The starting design is a 94-residue minibinder against a target known as Coil containing protein.

Target sequence: MSNPSINPINHYQNQVKKVHEMVESVGFTLDEICTNEWENTYQILDGEEVIFSTKAITITSARPQIRAFVEGYKYRDKEAWKI

Starting binder sequence: GPEEEERARELLLGTISEVVEKLEKEAREEYAKYGKVSEEVGERLIKESERRFAELVEKRAKERGVRISAESLRKHANMLLGTLELTIEDINAQ

Co-folded model of the target and the binder:
Amino acid sequence: MSNPSINPINHYQNQVKKVHEMVESVGFTLDEICTNEWENTYQILDGEEVIFSTKAITITSARPQIRAFVEGYKYRDKEAWKI
Amino acid sequence: GPEEEERARELLLGTISEVVEKLEKEAREEYAKYGKVSEEVGERLIKESERRFAELVEKRAKERGVRISAESLRKHANMLLGTLELTIEDINAQ
């Protein structure tokens, strides 16, 4: 009997939730906007202001750019406190 | 109505799970054989899975008498693709 797969939809949804939580951990929100049949726009907002935007087919393919933005923000925030 | 929407959701999610499980098995077999799922093989498996999903949804929707909106179908097709990508990514990260 092969190892049964973990519920892949739940796993995917947990990863989506983790991406949202990553953005929220620095005080922002993540929005997904359906751009067209094949593409979404992922926006990071500070309140109502869009401060980052990227296009990808899925949140899985957008994740590296979202992570890079959040990590870059964290780095700059740390540098501000060194004064 | 709400009951029909729930039946549509159950059909779509169940079909996603089935299609993803088949791709996972194929991708794990590829990994076991070659130590990776190459980009070319991964793309082929994903496209085959998307075709299978569309065929099964059409068949099952007709069999069960369930209408599925274009919006709902797009949402779940996108969920399928994101799940398939994550599945292959996780296998290759071993």

The binder rests mainly on its third helix. There, Arg74 and Asn78 hydrogen bond to the target around Glu37 and Ile57, respectively, while Leu81, Gly82 and Glu85 meet the target's stretch from Ile57 to Thr60. Binder Met79, Thr83, Leu86 and Asp90 face the target helix carrying Pro8, His11, Tyr12 and Gln15, and binder Glu89 forms a salt bridge with target Arg63. From the binder's first helix, Ile16 and Val20 lean on target Ile9 and Pro8.

All structures and binding outcomes here come from computation, and none has been measured. Each variant is built on the working design, meaning the best one so far, and compared with it.

## Variant 1: Lys47Arg

Lys47, in the binder's second helix, has no stable contact with the target. Introduced into this binder, Lys47Arg is predicted to be neutral for binding. Arginine finds no partner either and keeps the same charge, so little seems to change. Lysine stays.

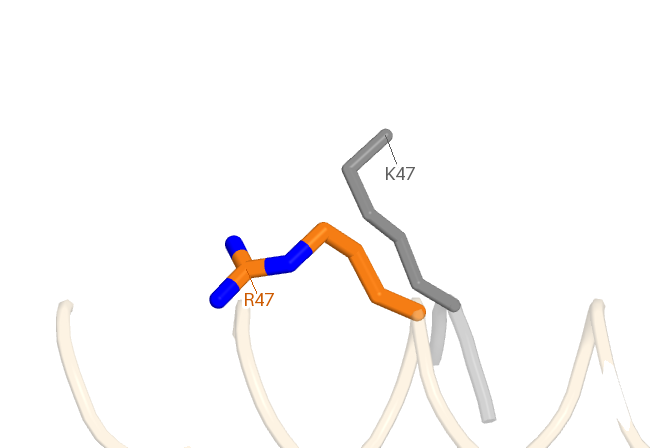
Lys47Arg, with no target residue near enough to draw; close-ups show the old side chain in gray, the new one in orange and target residues in blue. Throughout, dashed lines are the polar contacts of just the one model drawn; a bond that most other predictions lack is treated as absent in the text.

## Variant 2: Glu24Asp

Glu24, in the first helix, only grazes target Ser5. The predicted affinity of the Glu24Asp variant comes out about even with the working design. The shorter aspartate loses that marginal contact, which was probably worth little. Glu24 is retained.

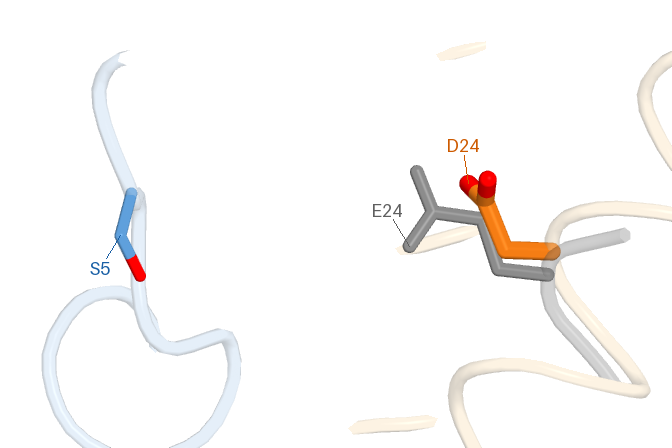
Glu24Asp beside target Ser5.

## Variant 3: Ala77Thr

Ala77 sits in the third helix without a consistent target contact. There is reason to expect that Ala77Thr makes binding much stronger, and it enters the working design.

Thr77 has no steady contact either, so its own interactions don't explain the gain. Elsewhere, binder Ile46, Lys47 and Glu50 now pack against target Trp38, while binder Leu81 lets go of target Thr58. The larger, branched side chain may adjust how the helices sit, bringing the second one against the tryptophan's broad ring.

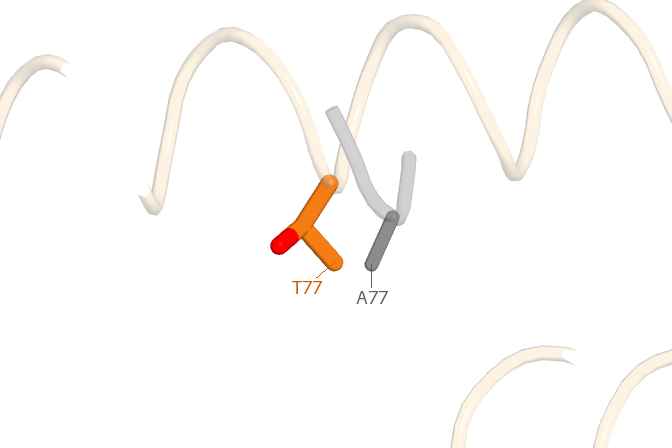
Ala77Thr, with no target residue close enough to be drawn.

## Variant 4: Glu89Phe

Glu89, late in the third helix, makes the salt bridge to target Arg63. Here's what Glu89Phe does in the model: it lowers affinity. Phenylalanine merely brushes Arg63, binder Ile46 and Lys47 come off target Trp38, and binder Leu81 leaves target Ile57. An aromatic ring can stack on arginine, but here it appears a poor replacement for the charge pair. Glu89 stays.

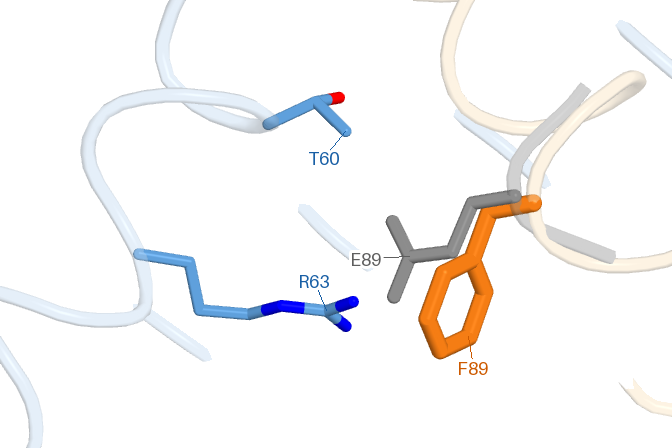
Glu89Phe with target Thr60 and Arg63.

## Variant 5: Glu85Met

Glu85, in the third helix, hydrogen bonds to target Thr58 and Ser61, including the Ser61 backbone, and lies against Thr60. Predicted engagement of the target falls sharply with Glu85Met, so it is dropped. The model finds no reliable placement for this binder. Methionine has similar reach but cannot reproduce a carboxylate's hydrogen bonds, which likely anchor the helix.

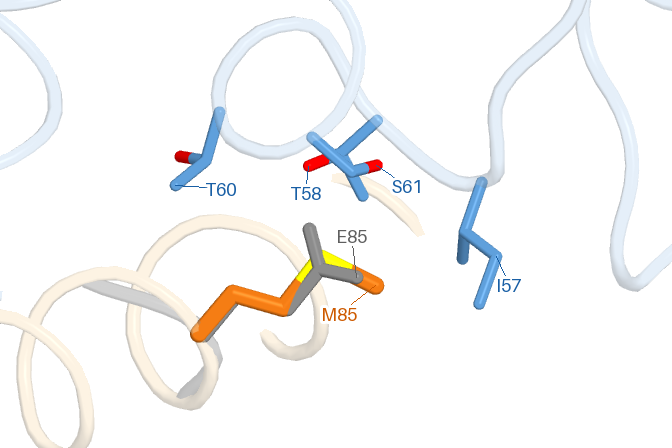
Glu85Met laid onto the earlier design's pose, with target Ile57, Thr58, Thr60 and Ser61.

## Variant 6: Thr83Phe/Leu86Tyr

On the third helix, Thr83 rests against target Pro8 and Tyr12, and Leu86 against target His11, Tyr12 and Gln15. Introduced together, Thr83Phe/Leu86Tyr is a major predicted setback for binding. The docking arrangement becomes uncertain, so there are no new contacts to trust. The aromatic rings may overcrowd a closely fitted surface, though either substitution could be responsible. Neither is kept.

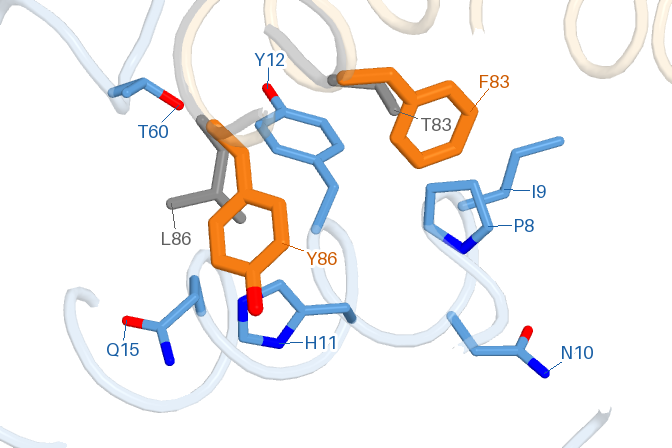
Thr83Phe/Leu86Tyr laid onto the earlier design's pose, with target Pro8, Ile9, Asn10, His11, Tyr12, Gln15 and Thr60.

## Variant 7: Lys47Tyr

In the working design, binder Lys47 lies against target Trp38. The computed affinity of the Lys47Tyr variant comes out far behind. The binder adopts a different pose, with Tyr47 touching target Ser61 instead. Perhaps a slender, flexible chain fits along the tryptophan where a rigid ring cannot. Lysine remains.

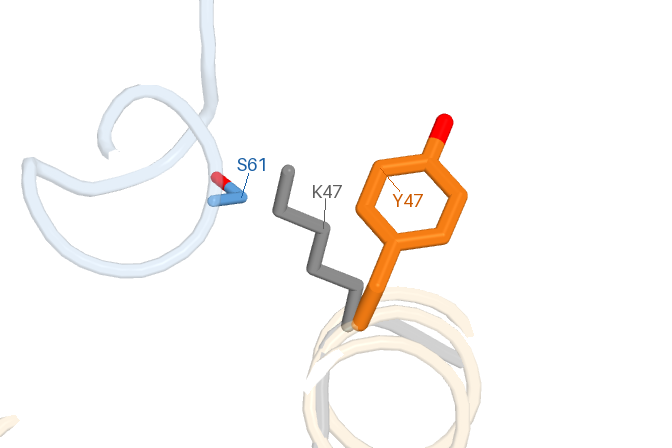
Lys47Tyr with target Ser61, the old binder laid onto the new pose.

## Variant 8: Glu50His/Asp90Glu

Glu50, in the second helix, contacts target Trp38 but sits near the like charge of target Glu37. Asp90, in the third helix, hydrogen bonds to target His11. Glu50His/Asp90Glu is expected to make binding stronger, and both substitutions are carried forward.

His50 keeps the Trp38 contact and hydrogen bonds to Glu37, plausibly turning a repulsion into an attraction. The longer Glu90 keeps the bond to His11 and also packs against it. Both changes make chemical sense, but their contributions can't be separated.

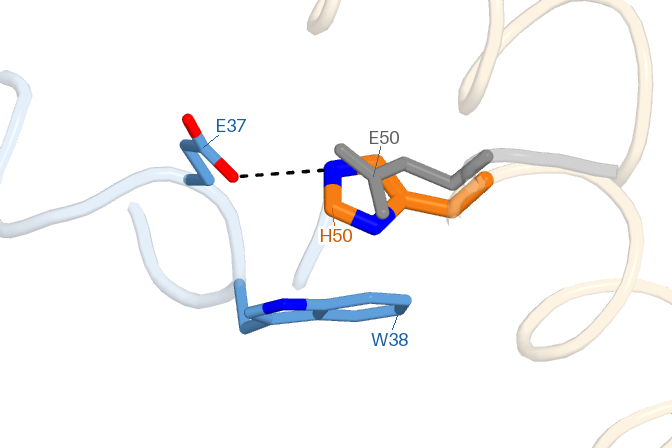
Glu50His with target Glu37 and Trp38.

## Variant 9: Lys47Arg/Glu85Ser

Binder Lys47 lies on target Trp38, while binder Glu85 bonds to target Thr58 and Ser61 and touches Thr60. Here's what Lys47Arg/Glu85Ser is predicted to do: it lowers affinity drastically. Neither substitution is adopted.

Arg47 still contacts Trp38, but Ser85 hardly reaches Thr58. Binder Leu81 also loses target Ile57, and binder Gly82 loses its backbone hydrogen bond to target Thr60. These losses point toward the serine, although this pair alone can't establish that.

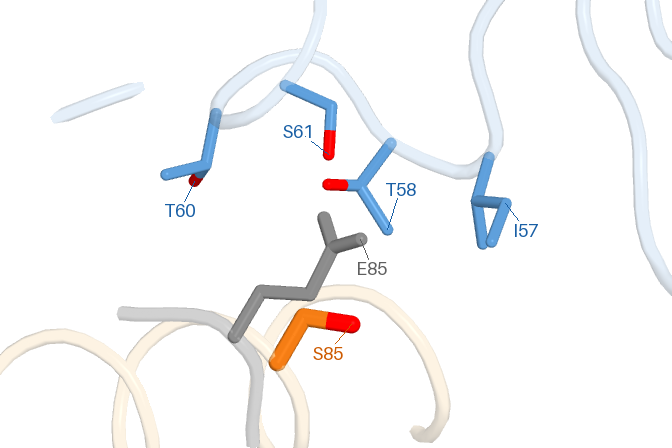
Glu85Ser with target Ile57, Thr58, Thr60 and Ser61.

## Variant 10: Glu43Met

Glu43, in the second helix, has no lasting contact with the target. Modelled engagement of the target strengthens with Glu43Met, which joins the working design. Met43 packs against target Ile57. A flexible, nonpolar side chain probably suits this hydrophobic loop residue better than a carboxylate, which prefers to stay in water.

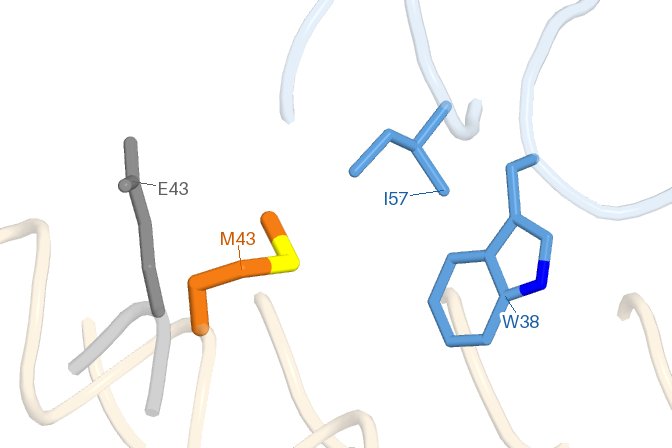
Glu43Met with target Trp38 and Ile57.

## Variant 11: Glu21Asn

Glu21, in the first helix, makes no regular target contact. Introduced into this binder, Glu21Asn is computed to be a neutral change. Asn21 doesn't engage the target either. Binder Leu13 picks up target Ile9 and binder Met79 picks up target Tyr12, with no evident benefit. Glu21 is kept.

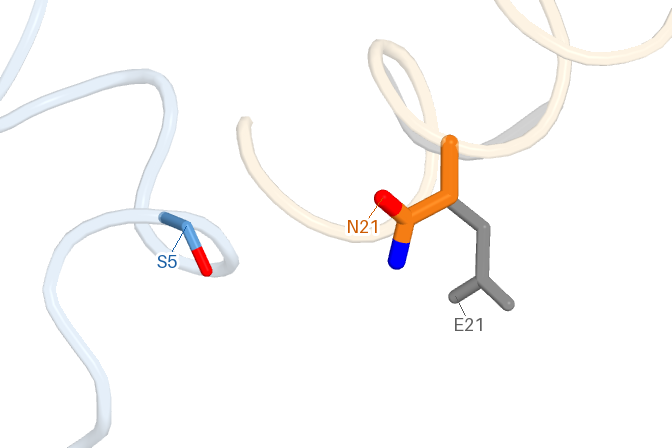
Glu21Asn near target Ser5.

## Variant 12: Glu21Met

The same unengaged Glu21 now becomes methionine. The predicted affinity of the Glu21Met variant comes out roughly level with the working design, which is left as it is. Met21 also finds no partner, though binder Met79 again touches target Tyr12. With charged, polar and nonpolar residues faring alike, this position probably lies outside the interface.

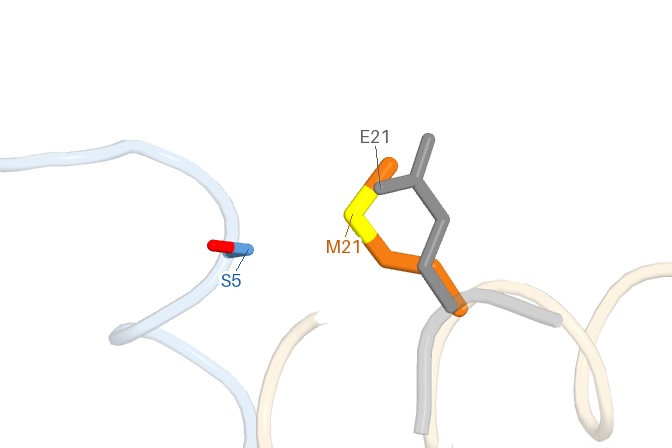
Glu21Met near target Ser5.

## Variant 13: Glu85Ser

Here Glu85Ser is made alone. Binder Glu85 currently packs against target Ile57 and Thr60 and hydrogen bonds to Thr58 and Ser61. There is reason to expect that the substitution makes binding far weaker, so glutamate stays.

Ser85 just skims Thr58, and the bond from binder Gly82 to target Thr60 disappears again. Serine alone is thus enough for a large predicted loss. Methionine offered length and serine offers polarity, but the site seems to need both.

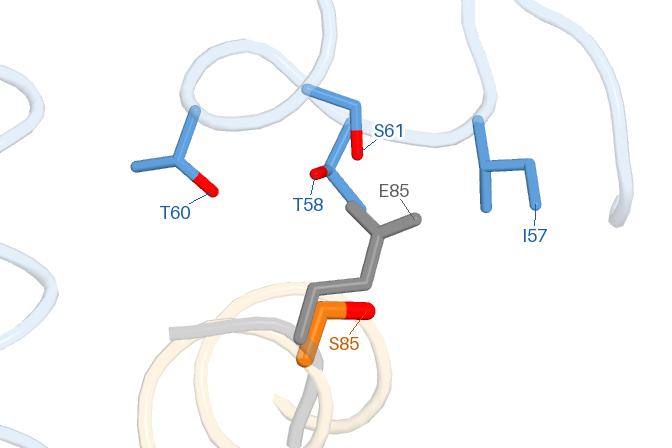
Glu85Ser with target Ile57, Thr58, Thr60 and Ser61.

## Variant 14: Leu81Thr

Leu81, in the third helix, contacts both Trp38 and Ile57 of the target. Here's what Leu81Thr does to predicted affinity: it lowers it. Thr81 touches target Thr58 instead. Binder Asn78 gains a hydrogen bond to target Asn40, but binder His50 loses its bond to target Glu37. Threonine is probably too short and polar to span the two hydrophobic residues, and leucine is retained.

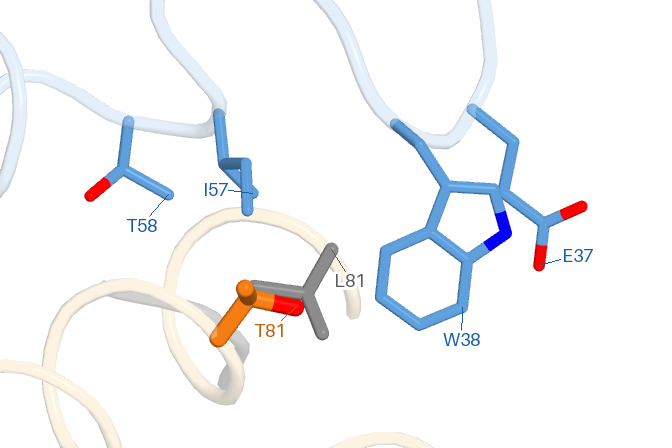
Leu81Thr with target Glu37, Trp38, Ile57 and Thr58.

## Variant 15: Gly82Tyr/Glu90Leu

Binder Gly82 hydrogen bonds through its backbone to target Thr60, and binder Glu90 both bonds to and packs against target His11. Computed engagement of the target drops steeply with Gly82Tyr/Glu90Leu, and no dependable pose emerges. Tyrosine may not fit where glycine allows a close approach, and leucine's side chain cannot hydrogen bond to histidine. Either or both could be the cause, and the pair is discarded.

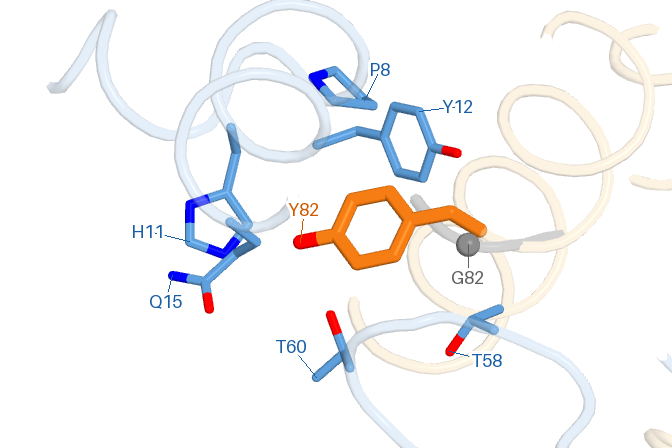
Gly82Tyr with target Pro8, His11, Tyr12, Gln15, Thr58 and Thr60.

## Variant 16: Ile16Met

Ile16, in the first helix, leans on target Ile9. Introduced into this binder, Ile16Met is predicted to leave binding about the same. Met16 preserves the contact, and binder Thr83 now reaches Ile9 too. Either hydrophobic side chain appears adequate here, and isoleucine stays.

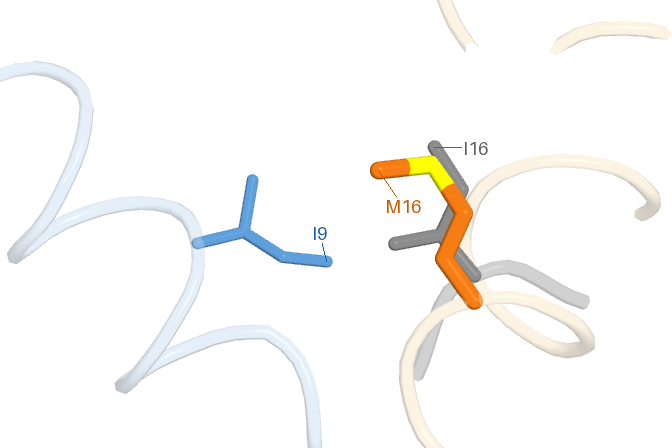
Ile16Met with target Ile9.

## Variant 17: Leu86Ile

Binder Leu86 nestles among target His11, Tyr12, Gln15 and Thr60. The modelled affinity of the Leu86Ile variant comes out behind, so leucine is kept. Ile86 holds the other contacts but loses Thr60. New packing of binder His50 on target Glu37 and binder Met79 on target Tyr12 doesn't compensate. Isoleucine is the same size but branches nearer the backbone, suggesting that shape matters here.

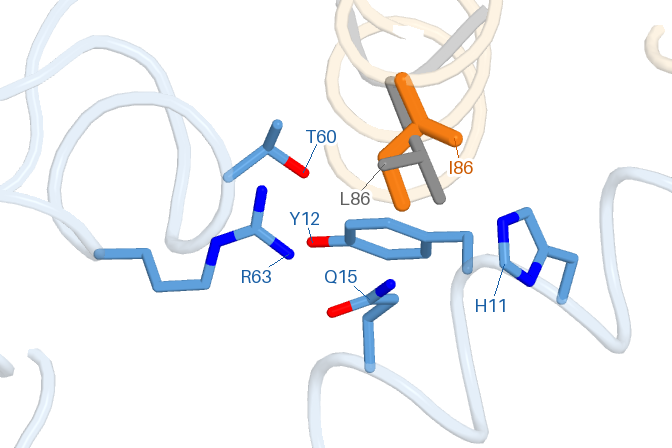
Leu86Ile with target His11, Tyr12, Gln15, Thr60 and Arg63.

## What this target wants

The best design carries Glu43Met/Glu50His/Ala77Thr/Asp90Glu. It is predicted to bind far better than the start, with a confidently modelled interface.

Final binder sequence: GPEEEERARELLLGTISEVVEKLEKEAREEYAKYGKVSEEVGMRLIKESHRRFAELVEKRAKERGVRISAESLRKHTNMLLGTLELTIEEINAQ

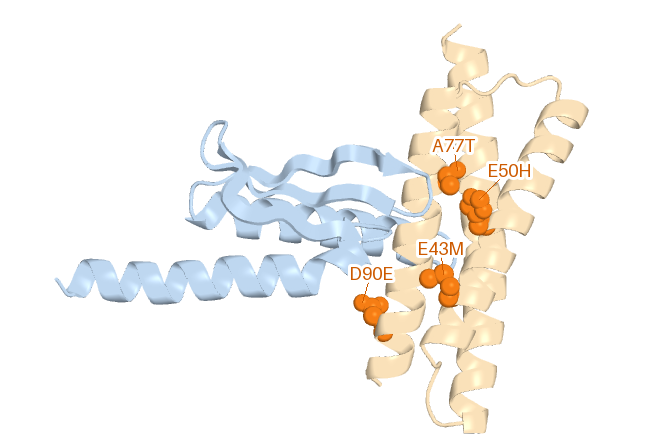
The final complex, with the target in pale blue, the binder in pale orange and side chains that differ from the start as orange spheres.

The predictions favor a third helix held by well-placed polar groups: binder Glu85 bonding to target Thr58 and Ser61, binder Glu89 pairing with target Arg63, and the backbone of binder Gly82 meeting target Thr60. They also favor leucine at binder position 81, spanning target Trp38 and Ile57, and at 86, among target His11, Tyr12, Gln15 and Thr60.

Threonine at binder position 77 gives the largest predicted gain, apparently indirectly, as the second helix meets target Trp38. On that helix, the models favor methionine at 43 against target Ile57 and lysine over tyrosine at 47. Histidine at 50 for target Glu37 and glutamate at 90 for target His11 are supported as a pair. In the first helix, isoleucine or methionine serves at 16, and the substitutions tried at 21 and 24 matter little.

The predictions argue against losing the carboxylate at binder position 85 or 89, and against shortening Leu81 or reshaping Leu86. They also discourage bulky aromatics at 82, 83 and 86, although those were only tried in double substitutions.